Mutating a minibinder against a MerR family transcriptional regulator

The target is a MerR family transcriptional regulator from Alphaproteobacteria.

Target sequence: MKISEIAERTGLTISAIRYYEMSEICPPIARDPDGTRVFSPTDLDWLLLLSSLRKTGMPTAEMQRFAALYRRGNETVPDRKQMLIAHAERLRERRAELENCADLLRRKLARYDEIIEGAGCA

Starting binder sequence: SAEVDAAFKEIIAKLREIARKLRAGESASDEEFLALVEEGNKALAGDPDKKAQFQEIAHEVMDLFQDQ

Modelled complex:
């Protein structure tokens, strides 16, 4: 896969993908004889995870630590699991906050409907 | 060293200017940014404290580009 397809599928800009490679957040990407990056299915899966973690608020320092653990191999799976569990808890908290906001908006919109209907009715 | 200190100060100043432009809604060159990242990685490889400070600012700038 070429970098433009990866950007489309991950939502990352091409500059962000290049930055992640330069900053060791992404492992070095293989290149063809012309020097063009060629991404494997494993590279895509990794970048999809990183993009999701970043979009959902994982601090960059934690993403770097996660990437460093990943490069060490399966010995670090327990540590990486704990990092994802912690992030999932933060996501659960944010989801609850969003649900509360949606409920408040639903009630407010229902109240406005009552006011509008009441204005036209005795 | 004085050479590393000078490189660090110059790179940080340039990264901060890119961040200022992006926060102000001005355009900034992502190619210039990536060149600074490459330069900083090379120049600061031997100074962990300066490298860490450089990386923190670089990550912040990358987030500003991505959020455009």

All structures and binding effects here are computed predictions, not measurements.

1. Q: Binder Gln66 hydrogen-bonds to target Gly11 and Thr13 and lies against Leu12 and Arg54. Would Gln66Asn strengthen the grip? A: No, the predicted grip weakens. Asn66 keeps target Leu12 and Thr13 but loses Gly11 and Arg54, probably because its reach is shorter. The start remains the working design.

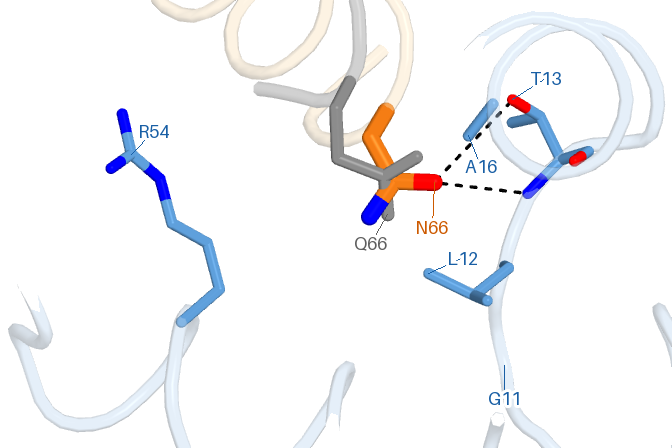
Gln66Asn beside target Gly11, Leu12, Thr13 and Arg54, with the old side chain gray, the new one orange and target residues blue. The close-ups each come from a single predicted structure, whose polar contacts are dashed; the discussion ignores those that don't recur across predictions.

2. Q: Binder Phe33 rests on target Tyr19, binder Ala58 grazes it, and binder Leu34 sits among target Ser15, Arg18, Tyr19 and Met22. Does Phe33Tyr/Leu34Phe/Ala58Val leave binding intact? A: No, predicted binding is severely impaired. No reliable bound arrangement emerges. Larger side chains may crowd target Tyr19, but no single mutation can be blamed.

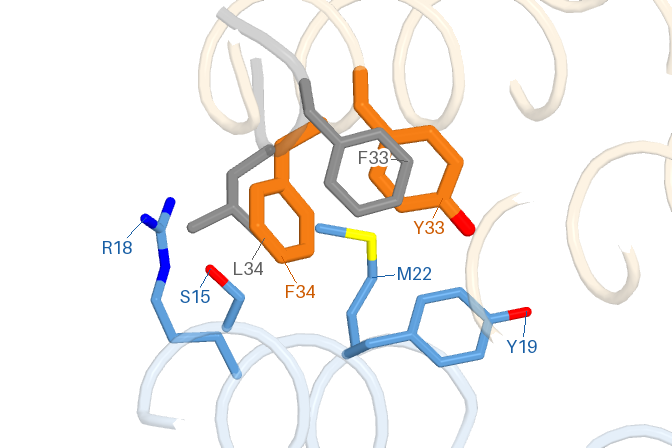
Leu34Phe and Phe33Tyr with target Ser15, Arg18, Tyr19 and Met22.

3. Q: Binder Asp67 has no lasting contact with the target. Does Asp67Glu make it a better binding partner? A: No, predicted binding stays about the same. Glutamate keeps the charge and, despite its length, finds no steady partner either.

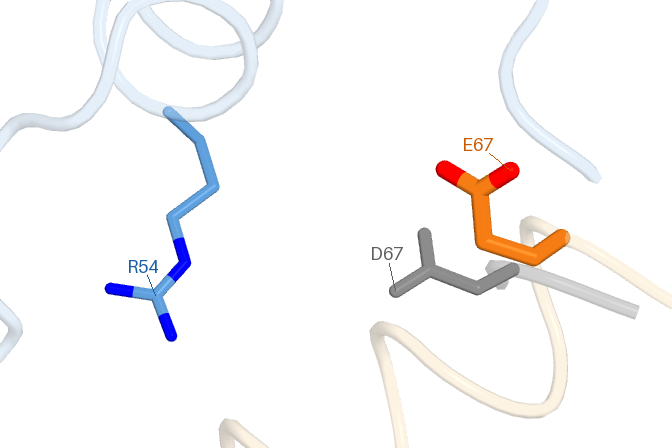
Asp67Glu with target Arg54.

4. Q: Binder Phe33 touches target Tyr19, binder Gln55 skims target Tyr19 and Gln64, and binder Met62 covers target Ala16 and Tyr19. Up, down or flat: how does Phe33Trp/Gln55Lys/Met62Val affect binding? A: Down, in the prediction. Trp33 and Lys55 keep the old contacts, and Val62 adds target Tyr20 and Thr60, while binder Asn41 loses its hydrogen bond to target Met22. These mixed changes do not clearly explain the drop.

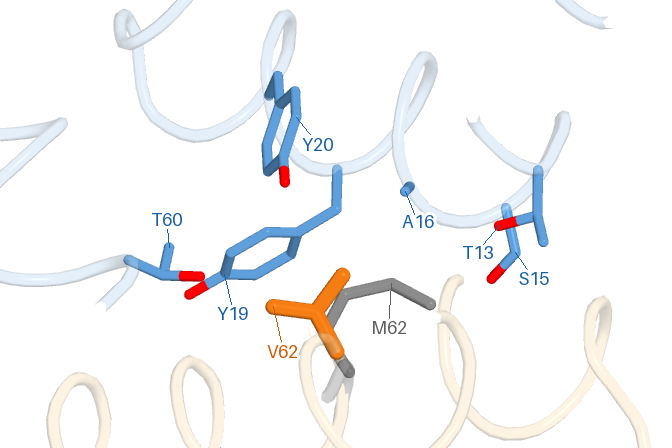
Met62Val with target Ala16, Tyr19, Tyr20 and Thr60.

5. Q: Binder Glu38 leans on target Met22. Would Glu38Met be preferred over the working design? A: No, neither is predicted to bind better. Met38 touches the same residue, and binder Gln55 settles against target Gln64. A nonpolar side chain seems to offer little here.

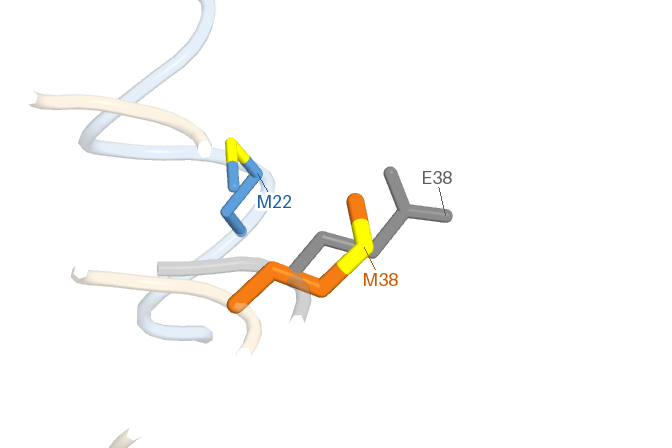
Glu38Met with target Met22.

6. Q: Binder Met62 lies against target Ala16 and Tyr19. Would Met62Val alone strengthen the grip? A: Yes, predicted binding strengthens, and this becomes the working design. Val62 keeps both partners. Binder Glu56 gains a salt bridge to target Arg54 and a hydrogen bond to the target's Thr60 backbone, while binder Phe33 leaves target Tyr19. The smaller side chain may let the binder's third helix settle differently. The loss in design 4 therefore probably involves its other mutations.

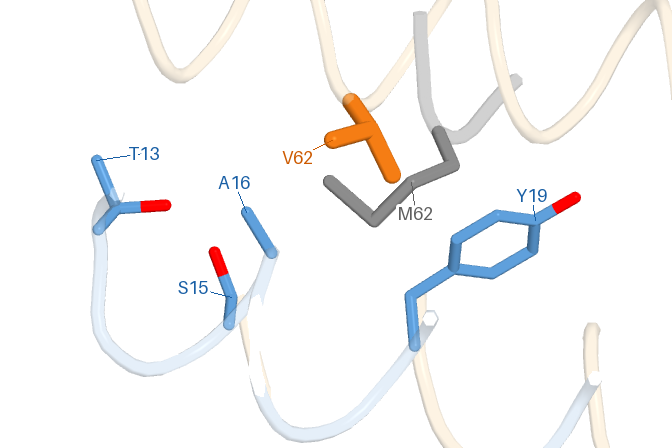
Met62Val with target Thr13, Ser15, Ala16 and Tyr19.

7. Q: Binder His59 now touches target Tyr19 and Met63 and hydrogen-bonds to target Tyr20, Arg54 and Thr60. Does His59Asn leave binding intact? A: No, it impairs predicted binding. Asn59 bonds to target Tyr19 and touches Thr60, but the other partners are lost, as are binder Glu56's new links. The arrangement adopted with Val62 seems to depend on the larger histidine.

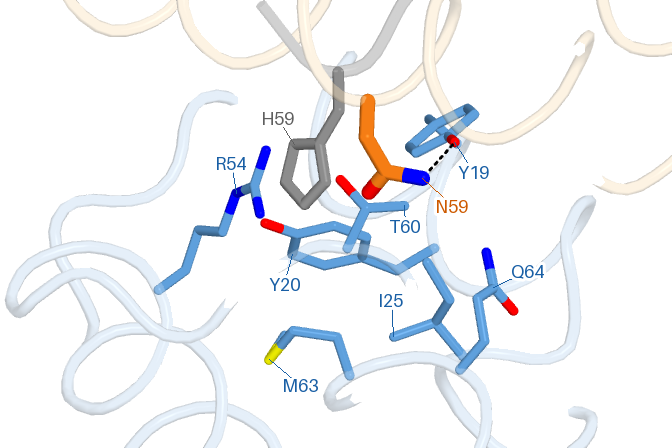
His59Asn with target Tyr19, Tyr20, Arg54, Thr60 and Met63.

8. Q: Binder Glu39 has no steady target partner, binder His59 reaches target Tyr19, Tyr20, Arg54, Thr60 and Met63, and binder Val62 meets target Ala16 and Tyr19. Does Glu39Arg/His59Asn/Val62Met improve binding? A: Yes, predicted binding rises greatly. Asn59 hydrogen-bonds to target Tyr19 and Gln64 and fits against Thr60 and Ala61. Met62 keeps valine's partners, and binder Asp63 gains packing against target Arg54 and a bond to the target's Thr60 backbone. Given design 7, asparagine may suit this site when methionine is nearby, although Arg39, still without a steady contact, could contribute through charge. The working design is now the start plus Glu39Arg/His59Asn.

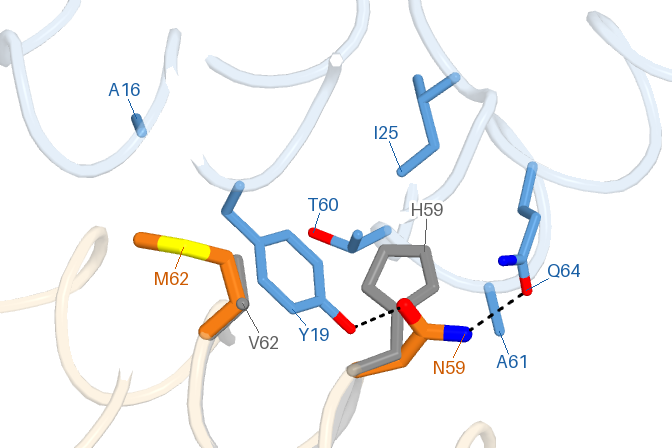
His59Asn and Val62Met with target Ala16, Tyr19, Thr60, Ala61 and Gln64, the old binder overlaid on the new pose.

9. Q: Binder Ile18 makes no lasting target contact, binder Gln55 brushes target Tyr19 and Gln64, and binder Asn59 bonds to both. Up, down or flat: how does Ile18Met/Gln55Leu/Asn59His affect binding? A: Sharply down, as modelled. Leu55 rests on target Gln64. His59 keeps target Tyr19 but trades Ala61 and Gln64 for Ile25 and Arg54, and binder Asp63 loses target Thr60. Histidine may disturb this polar network, though its effect is not isolated.

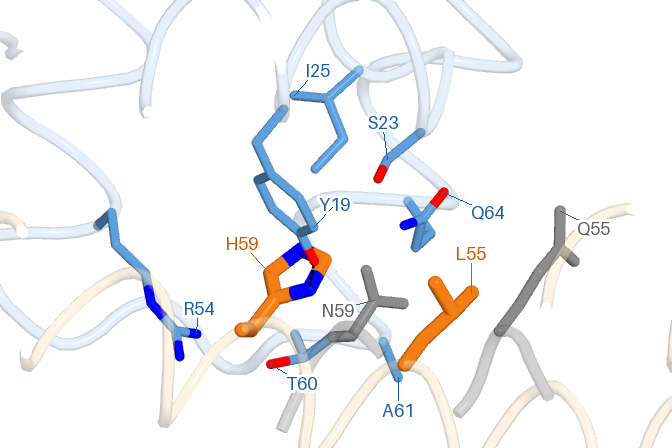
Asn59His and Gln55Leu with target Tyr19, Ile25, Arg54, Thr60 and Gln64.

10. Q: Binder Asp63 forms a salt bridge with target Arg54 and hydrogen-bonds to target Thr60. Would Asp63Leu be preferred over the working design? A: No, the working design is predicted to bind far better. Leucine touches both residues but has no charge or hydrogen-bonding group on its side chain, suggesting that filling this space is not enough.

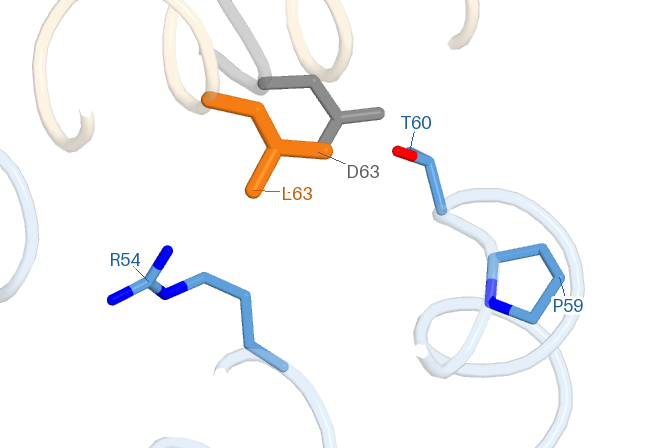
Asp63Leu with target Arg54, Pro59 and Thr60.

11. Q: Binder Asp30 touches and hydrogen-bonds to target Ser15. Would Asp30Glu strengthen the grip? A: No, predicted binding stays roughly where it was. Glu30 makes the same contacts, so either length of acidic side chain appears to serve.

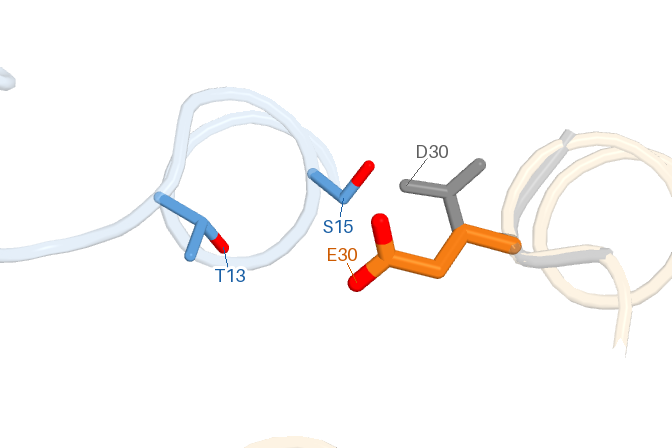
Asp30Glu with target Thr13 and Ser15.

12. Q: Binder Ala58 rests on target Tyr19, binder Asn59 bonds to target Tyr19 and Gln64, and binder Gln66 bonds to target Tyr20 and Thr60. Does Ala58Ser/Asn59Pro/Gln66Leu leave binding intact? A: No, modelled binding is impaired. Ser58 adds a hydrogen bond to target Tyr19, but Pro59 and Leu66 make none. The lost bonds, or proline's tendency to distort a helix, could be responsible.

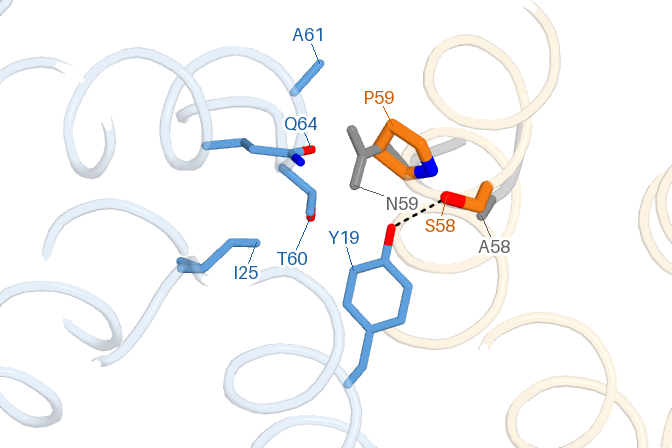
Asn59Pro and Ala58Ser with target Tyr19, Thr60, Ala61 and Gln64.

13. Q: Binder Asn41 hydrogen-bonds to the backbone of target Met22. Does Asn41Ser improve binding? A: No, computed binding is about the same. The shorter serine has no steady target contact, so that bond appears dispensable.

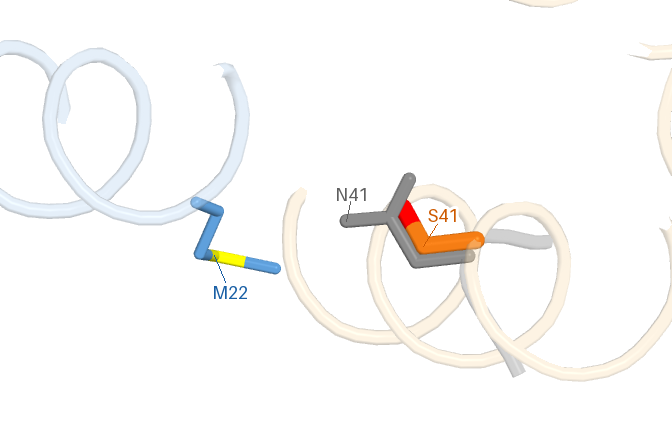
Asn41Ser with target Met22.

14. Q: Binder Phe33, Asn59 and Met62 all contact target Tyr19, with Asn59 also reaching target Thr60, Ala61 and Gln64, and Met62 target Ala16. Up, down or flat: how does Phe33Leu/Asn59Gln/Met62Tyr affect binding? A: Far down, by prediction. The modelled complex is too uncertain for its contacts to explain why. Extra bulk at binder positions 59 and 62 is one possibility.

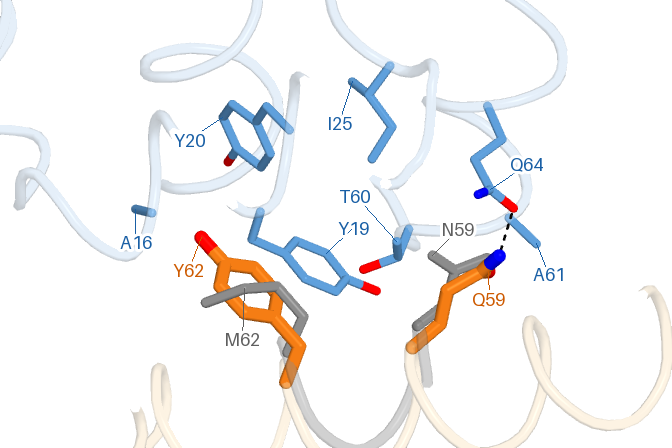
Asn59Gln and Met62Tyr with target Ala16, Tyr19, Thr60 and Gln64.

15. Q: Binder Met62 nestles against target Ala16 and Tyr19. Would Met62Phe be preferred over the working design? A: No, the working design is expected to bind better. Phe62 adds target Tyr20 and Thr60, while binder Gln66 loses both, along with target Arg54. A rigid ring probably intrudes where methionine or valine fits.

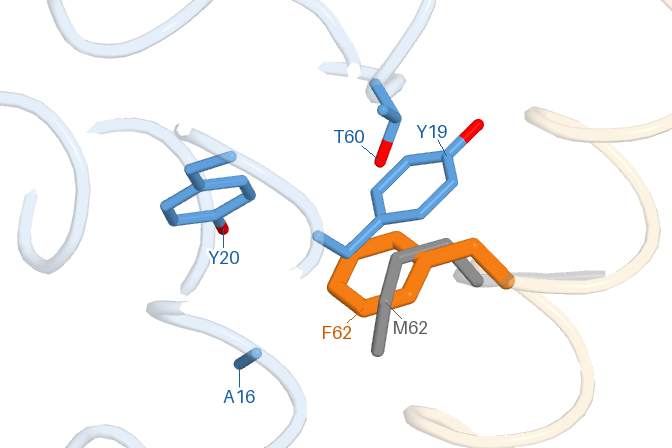
Met62Phe with target Ala16, Tyr19, Tyr20 and Thr60.

16. Q: Binder Leu34 tucks against target Ser15, Arg18 and Tyr19. Would Leu34Tyr strengthen the grip? A: No, the predicted grip is much weaker. Tyr34 hydrogen-bonds to target Ser15 and reaches Met22, but gives up Tyr19. The site likely suits a compact aliphatic side chain better than a ring, which also fits design 2.

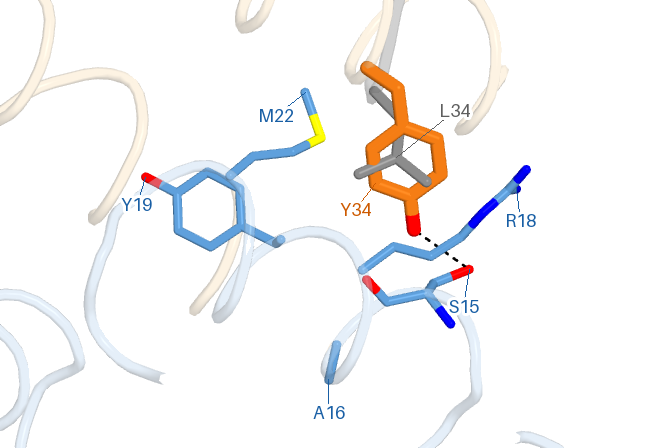
Leu34Tyr with target Ser15, Arg18, Tyr19 and Met22.

17. Q: Binder Glu38 grazes target Met22, binder Gln55 skims target Tyr19 and Gln64, and binder Gln66 bonds to target Tyr20 and Thr60 while touching Arg54. Does Glu38Leu/Gln55Thr/Gln66Tyr leave binding intact? A: Yes, predicted binding is essentially untouched. Leu38 and Thr55 remain marginal, and Tyr66 keeps target Arg54 without the hydrogen bonds. Those bonds may matter little, unless the other mutations compensate. The working design stays as it is.

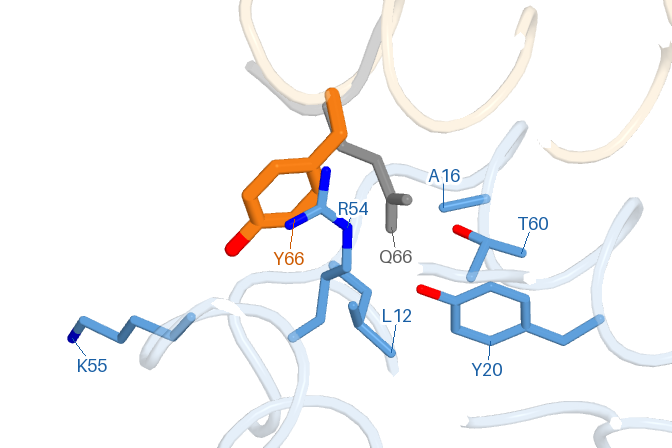
Gln66Tyr with target Tyr20, Arg54 and Thr60.

The best overall is design 8, which carries Glu39Arg/His59Asn relative to the start and is predicted to bind far better than it.

Final binder sequence: SAEVDAAFKEIIAKLREIARKLRAGESASDEEFLALVERGNKALAGDPDKKAQFQEIANEVMDLFQDQ

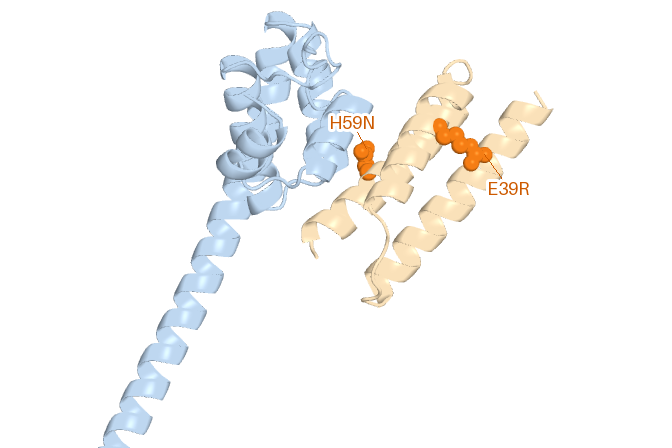
The whole final complex, with the target pale blue, the binder pale orange and side chains that differ from the start as orange spheres.

The predictions favor a binder whose second and third helices surround target Tyr19 with nonpolar side chains, here binder Phe33, Leu34, Val37, Ala58 and Met62. Position 34 does best with leucine among the residues tried. Position 62 suits an aliphatic residue: valine is favored alongside His59, while the best design pairs methionine with Asn59 and Arg39.

Beside this patch, the predictions favor a polar network, with binder Asn59 bonding to target Tyr19 and Gln64, and the acidic binder Asp63 holding target Arg54 and Thr60. Binder position 66 seems to need enough reach to touch target Arg54. Binder positions 30, 38, 41 and 67 tolerate the substitutions tried.

For predicted binding, avoid aromatic rings at binder positions 34 and 62, a nonpolar replacement for Asp63, and changing position 59 without considering position 62.